# Side-chain changes in a minibinder against a sand fly allergen-related repeat protein

A phenylalanine projects from one helix of the target, flanked by leucines, with a glutamate a turn away. The target is a putative insect allergen related repeat protein from sand flies (Phlebotominae), or possibly one domain of it, and the binder is a helical minibinder of 66 residues. Every structure and every shift in binding described here is computed, and none has been checked by measurement.

Target sequence: MSGKSAALLVIFSTLLTPNGILGSHLNHPKAGIGPPEPRDETKQASKLDLKQDIDDFLDLIPKEEIQNLTRKYYFGDSEVRFAYEYCQSDEFLALREKILNLPEVRDFLKYLNDSGLNLVELVNKLAGIVGPPREPLDTSEEASLEESTNPAESATHQGGVSGFVDAIVGLLPQDQILSLFFLKLETSSAFSNLIERIGSSEFERVLDFVENSRELKSLLATLHQHGIDVSKIVQSVQAFFGWGSY

Starting binder: PLTEEEREREREERKEREREEARRELKARLPLFVEAVKRGDQARVRELIRELLKYLFIMLGFLDSD

Here is the predicted structure of the unmutated complex.
Amino acid sequence: MSGKSAALLVIFSTLLTPNGILGSHLNHPKAGIGPPEPRDETKQASKLDLKQDIDDFLDLIPKEEIQNLTRKYYFGDSEVRFAYEYCQSDEFLALREKILNLPEVRDFLKYLNDSGLNLVELVNKLAGIVGPPREPLDTSEEASLEESTNPAESATHQGGVSGFVDAIVGLLPQDQILSLFFLKLETSSAFSNLIERIGSSEFERVLDFVENSRELKSLLATLHQHGIDVSKIVQSVQAFFGWGSY
Amino acid sequence: PLTEEEREREREERKEREREEARRELKARLPLFVEAVKRGDQARVRELIRELLKYLFIMLGFLDSD
Repeated sequence: MSGKSAALLVIFSTLLTPNGILGSHLNHPKAGIGPPEPRDETKQASKLDLKQDIDDFLDLIPKEEIQNLTRKYYFGDSEVRFAYEYCQSDEFLALREKILNLPEVRDFLKYLNDSGLNLVELVNKLAGIVGPPREPLDTSEEASLEESTNPAESATHQGGVSGFVDAIVGLLPQDQILSLFFLKLETSSAFSNLIERIGSSEFERVLDFVENSRELKSLLATLHQHGIDVSKIVQSVQAFFGWGSY
Repeated sequence: PLTEEEREREREERKEREREEARRELKARLPLFVEAVKRGDQARVRELIRELLKYLFIMLGFLDSD
């Protein structure tokens, strides 16, 4: 369980880079010059449906609150700042490239894109929410609250990367997200097909391959050295869903 | 007597049966969830979310029943 969860988190995390190889492989500009759109309206309608499904989930995310929290942790917690800096380093990008170039991973990512999940666009939207901030909070907004208030002194938020993840997860509207997920699983065939594909034996082989790879083991060790304990992050996500004792 | 390889094969077969059962249970409950949402039955919605989430995680391999 935890090994597969870690592999899934690594694959998802490697998709979060802003200028990933994935974008250039999936959107080869000259290969896409054929006639304007293939005229398969059914296939295009399915891609648009899945994109709308994903946008509906993104609309539930309290983006400004998460961005403010990210700025406070990035500028106020050196462990978080160093983790962001490592994720932009040449060492991390090289490990990510090796994982994304695994044939099983590339085939699965191509499948997601062909199904209408535009991974480059999704990654760019998520990076706008949780990526490294460019500037600290504006002084005039701070003056309206003062405060300090906030997290650093609230004592309800632990420090470090795991504390940052717990704080982000605590801002998410759990009941609304889960209700929307299961509504779409029943009402959207594009969404249902995606989720069944993620649960397929083909994707499980990808997770098993990555879980047993030297590339994952090296990445997990290096992440832990930089303060990113993937096992604790998995536990925080499990606690968010209330799934502690199964 | 079961060899170690035969025990491993039986564990994998049991996991696959549990995932298939979870998939069936999830699919059977999705229409009930949609109906509960439409009629505003908040208590039923919360109960179904708990059940659906359990079956979803078993189906995806994130939760072993071992």

That phenylalanine is the target's F182. In the starting design, our first lead, the binder surrounds it with L30 and F33 from helix 1 and L52, L53 and L56 from helix 2. The end of helix 2 and the following loop reach target F241, W243 and L8, while binder R19 and K27 form salt bridges to target E204 and E196, respectively.

## Trial 1: L to I at position 30, V to I at 34, F to L at 62

Binder L30 rests on target F182, L185 and E186, V34 on target E186, and F62 on target L8. The variant is predicted to be far worse than the current lead. It has no reliable pose, so the cause is unclear, though all three changes keep hydrophobic character, which suggests that shape matters.

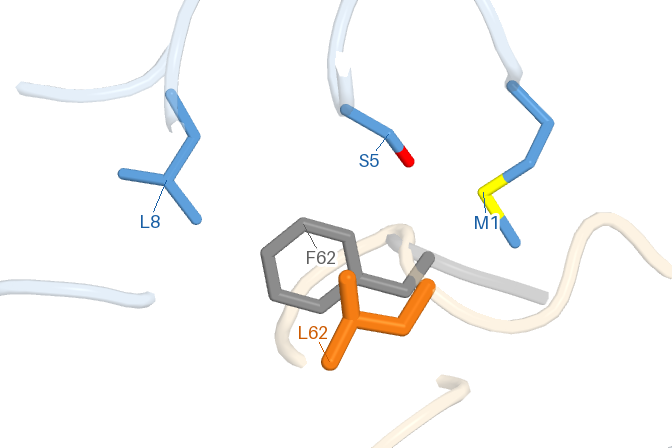
F to L at position 62, overlaid on the earlier pose near target M1, S5 and L8, with the old side chain gray, the new one orange and target residues blue. Here and below, any dashes link polar atoms that lie close in one sampled model; some don't hold up in repeat predictions, and the text doesn't count them.

## Trial 2: F to L at position 57, L to F at 60, L to V at 63

Binder F57 and L63 both touch target W243, with F57 also reaching F241, and binder L60 meets target I198. Predicted affinity falls. The model cannot place this variant with confidence, and no single change can be blamed.

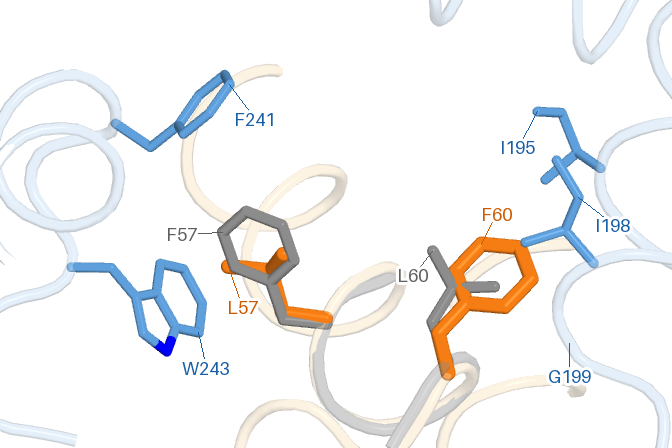
L to F at position 60 and F to L at 57, overlaid on the earlier pose beside target I198, F241 and W243.

## Trial 3: R to Q at position 50, K to D at 54, L to K at 63

Binder R50 grazes target Y246, K54 has no steady partner, and L63 lies against target W243. These changes are expected to leave affinity about the same, and they are not kept. The binder takes a different pose, in which Q50 hydrogen-bonds to the target's F241 backbone and both D54 and K63 bond to target Q238. The polar contacts may offset the lost packing.

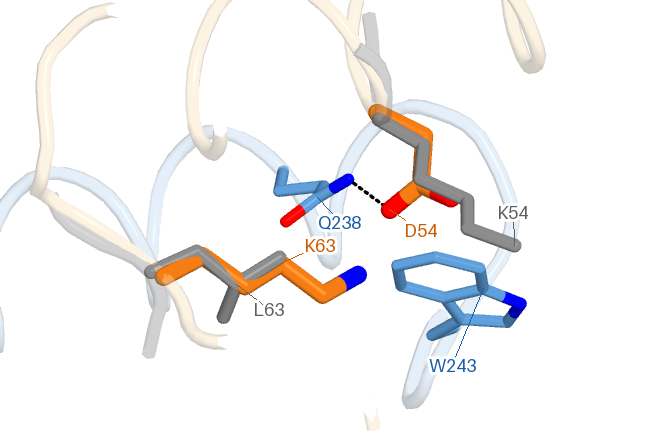
L to K at position 63 and K to D at 54, with the old binder overlaid on the new pose near target Q238 and W243.

## Trial 4: L to M at position 52, L to A at 53, F to I at 62

Both binder leucines touch target F182, L53 also reaches target L178 and F241, and F62 covers target L8. The computed verdict is weaker binding. No dependable pose emerges, but alanine plausibly leaves a gap where L53 bridges these hydrophobic side chains.

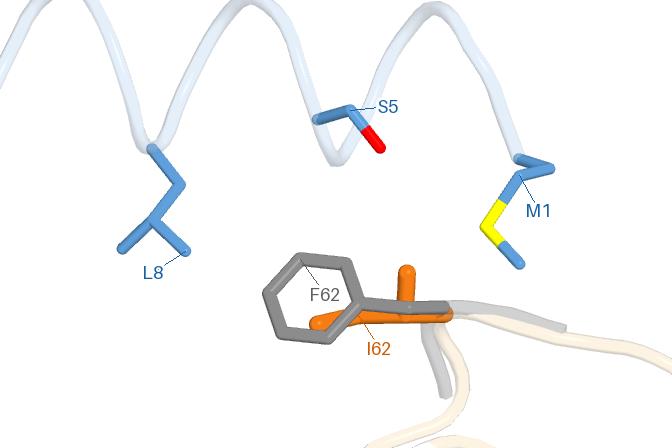
F to I at position 62, overlaid on the earlier pose near target M1, S5 and L8.

## Trial 5: P to S at position 31, R to S at 50, L to H at 52

Binder P31 sits against target E186, R50 brushes target Y246, and L52 meets target F182. Against the current lead, the prediction is worse. The pose is uncertain, although a polar histidine would seem a poor substitute for leucine beside that ring.

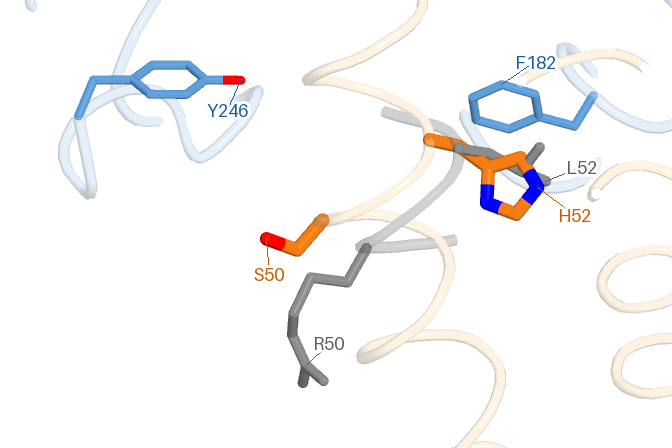
L to H at position 52 and R to S at 50, with target F182 and Y246.

## Trial 6: F to L at position 33

On binder helix 1, F33 spreads over target S179, F182 and L183. With leucine there, predicted affinity rises, and this becomes the current lead.

L33 keeps only the F182 contact. Elsewhere, binder R23 settles against target E196, and binder L63 loses its packing with target W243. The smaller side chain may let the helix seat more comfortably while staying hydrophobic.

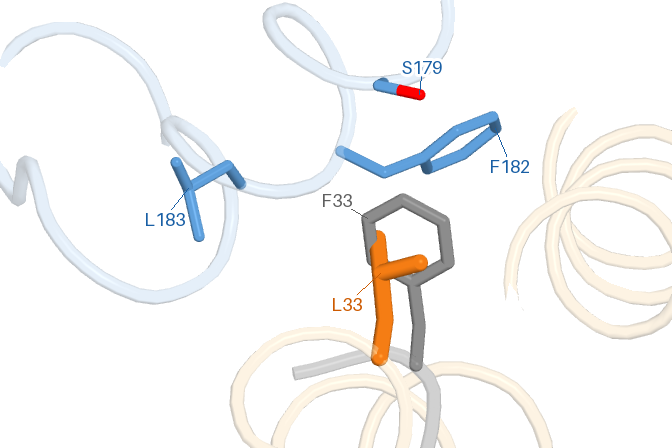
F to L at position 33, with target S179, F182 and L183.

## Trial 7: L to V at position 26, F to T at 57, F to Y at 62

In the current lead, L26 skims target F182 and L185, F57 touches target W243 and Y246, and F62 touches target K4 and W243. The changes are expected to lower affinity sharply. Lost packing around W243 is one possibility, but there is no trustworthy pose to show it.

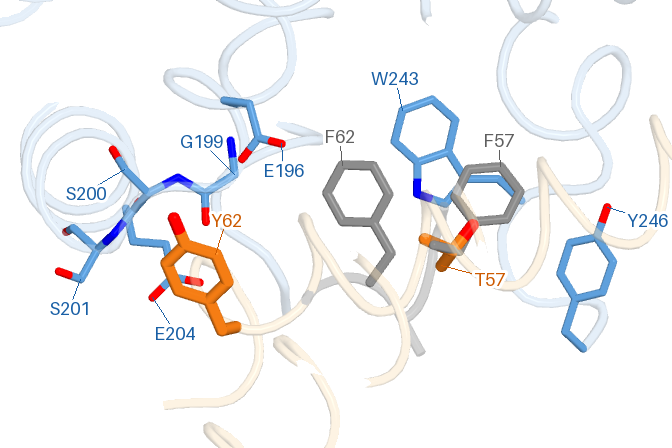
F to Y at position 62 and F to T at 57, overlaid on the earlier pose with target residues including E196, E204, W243 and Y246.

## Trial 8: K to R at position 27, M to W at 59

Binder K27 now has no steady contact, and M59, on helix 2, only grazes target I195, E196 and G199. The computed verdict is improved binding, and both changes join L33 in the current lead.

R27 hydrogen-bonds to target S192 and forms a salt bridge with E196, a double role that suits its broad guanidinium group. W59 lays its larger ring against target I195 and E196, and binder V37 picks up target L183. Either change, or both, could account for the gain.

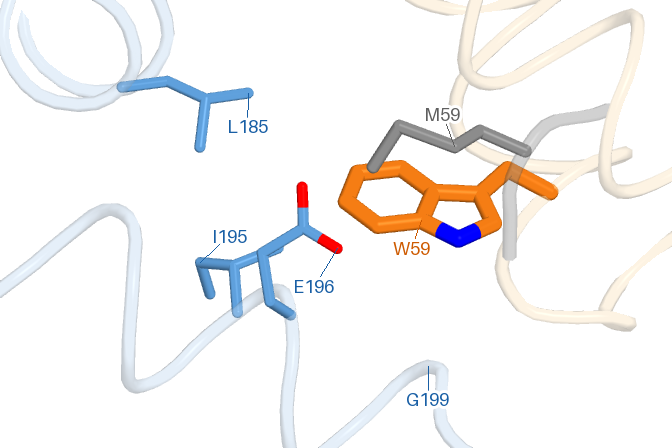
M to W at position 59, with target L185, I195, E196 and G199.

## Trial 9: R to K at position 23, L to D at 33, R to E at 50

Binder R23 forms a salt bridge with target E196, L33 touches target F182 and L183, and R50 has no steady partner. The variant is predicted to be far worse than the current lead. Its pose is unresolved; my main suspect is the cost of burying aspartate against hydrophobic side chains.

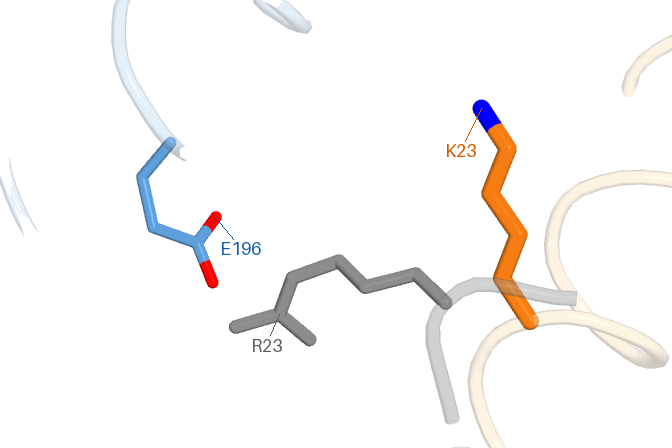
R to K at position 23, overlaid on the earlier pose beside target E196.

## Trial 10: F to P at position 57

Late in binder helix 2, F57 leans on target F241. Predicted affinity falls steeply, and no reliable pose remains. Proline removes the aromatic ring and a backbone hydrogen-bond donor, which this particular sequence apparently cannot accommodate.

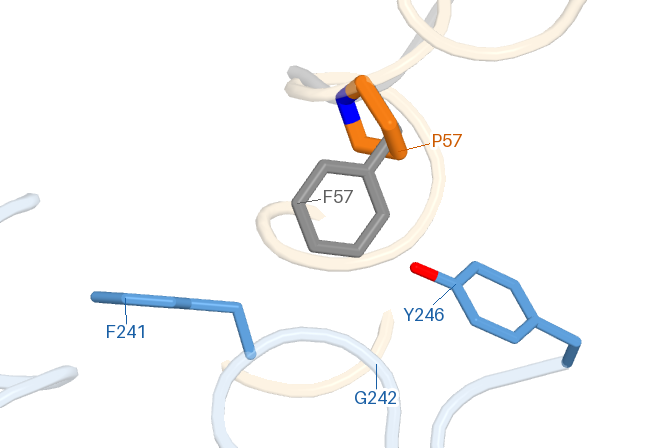
F to P at position 57, overlaid on the earlier pose near target F241, G242 and Y246.

## Trial 11: L to A at position 30

Binder L30 nestles among target F182, L185 and E186. Alanine is expected to lower affinity greatly. The pose is uncertain, but this lone change ties the loss to position 30, where a methyl group is probably too short to fill the space.

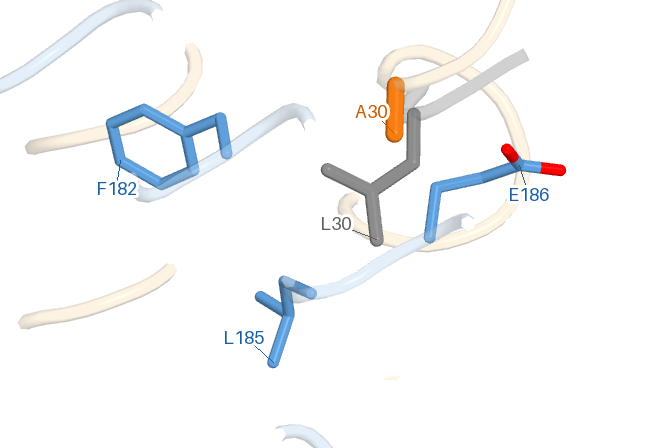
L to A at position 30, with target F182, L185 and E186.

## Trial 12: L to M at position 52, L to K at 63

Binder L52 presses on target F182, while L63 only brushes target M1 and Y246. The computed verdict is much weaker binding, without a dependable pose. K63 is tolerated in trial 3 and M52 also features in the loss in trial 4, so I suspect the more flexible methionine, though neither change is tested alone.

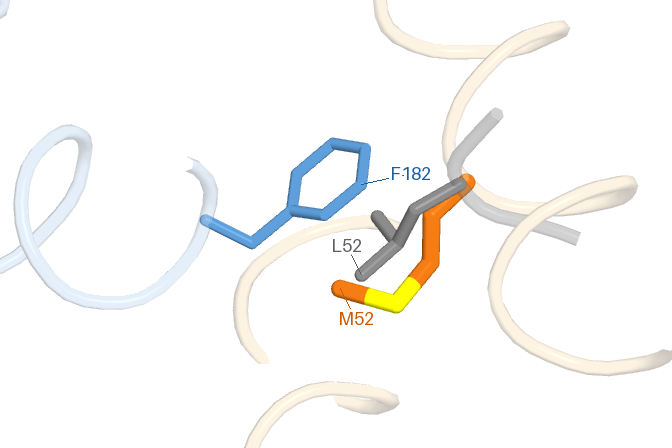
L to M at position 52, with target F182.

## Trial 13: R to E at position 23, R to F at 27, R to A at 46

Binder R23 and R27 both pair with target E196, R27 also bonds to target S192, and R46 skims target D175. The prediction is far worse than for the current lead. The model finds no convincing pose, but the changes would remove both salt bridges and probably put like charges side by side.

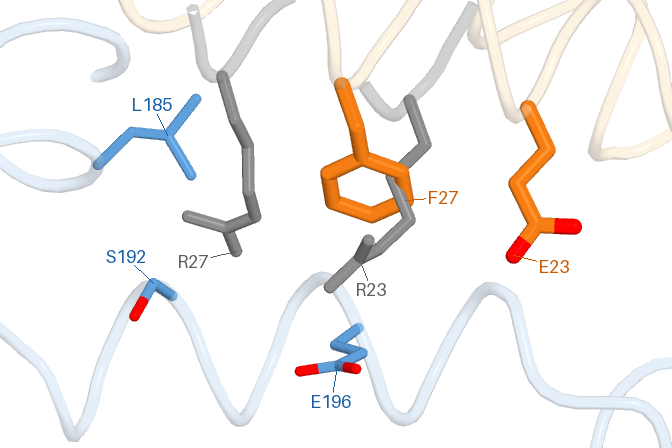
R to F at position 27 and R to E at 23, with target L185, S192 and E196.

## Trial 14: R to Q at position 50, F to P at 57, L to K at 63

Binder R50 has no steady contact, F57 rests on target F241, and L63 grazes target M1 and Y246. Predicted affinity rises, and all three changes enter the current lead.

P57 sits against target W243, Q50 remains unpartnered, and K63 just reaches target G244. Binder L56 gains target W243, and binder F62 regains target L8. Since the same proline is damaging alone, Q50, K63 or both seem to let this end of the binder settle differently. Their own contacts do not explain how.

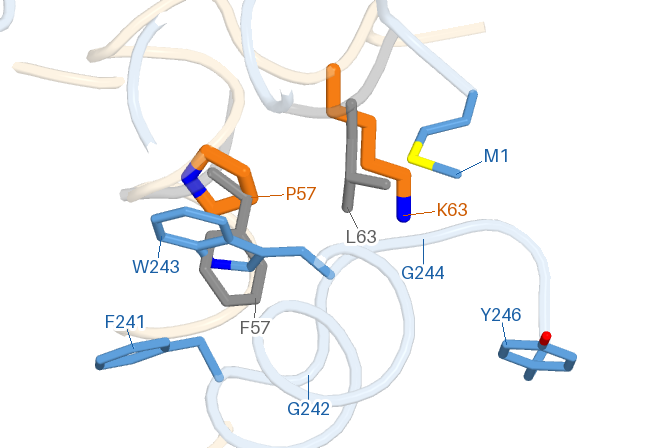
F to P at position 57 and L to K at 63, with target residues including F241, W243, G244 and Y246.

## Trial 15: R to N at position 46, L to D at 52, L to Y at 53

Binder R46 brushes target D175, L52 touches target F182, and L53 spans target L178, F182 and F241. These changes are expected to lower affinity sharply, so the current lead stands.

N46 has no steady contact, and D52 still lies against F182, probably at a heavy desolvation cost. Y53 touches target F182 and G242 but gives up L178 and F241. A new contact from binder L26 to F182 evidently does not compensate.

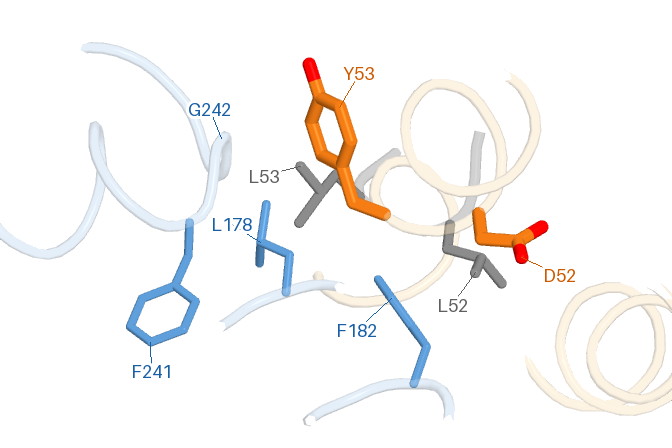
L to Y at position 53 and L to D at 52, with target L178, F182, F241 and G242.

## The final design and what this target wants

The best design comes from trial 14 and is predicted to bind far better than the start. It carries R27, L33, Q50, P57, W59 and K63.

Final binder: PLTEEEREREREERKEREREEARRELRARLPLLVEAVKRGDQARVRELIQELLKYLPIWLGFKDSD

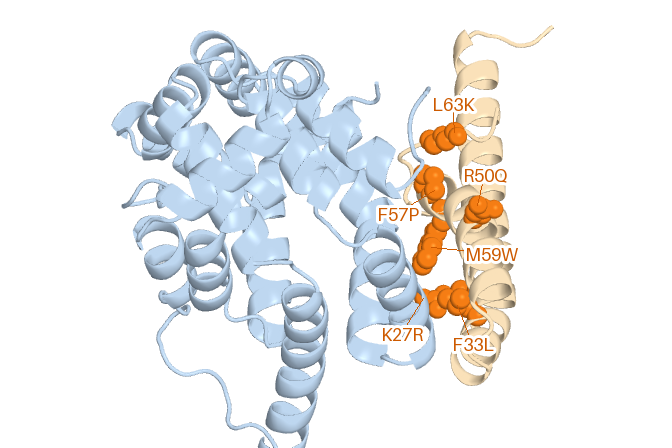
The final complex, with the target pale blue, the binder pale orange and the side chains that differ from the start as orange spheres.

The predictions favor a close-fitting aliphatic collar around target F182, made of binder leucines 30, 33, 52, 53 and 56. Single changes support leucine over alanine at 30 and over phenylalanine at 33. Every variant that alters L52 or L53 fares worse, though each carries other changes too.

Beside that collar, they favor binder arginines at 23 and 27 for target E196 and a tryptophan at 59 over target L185 and I195. Binder K15 and R19 pair with target E204, but neither is varied. The region facing target W243 depends more on context: the best design keeps binder F62, and proline at 57 is favored only in the company of Q50 and K63.

The models argue against shrinking the leucines around target F182, putting polar or charged groups against its ring, and stripping away the positive charges that face target E196.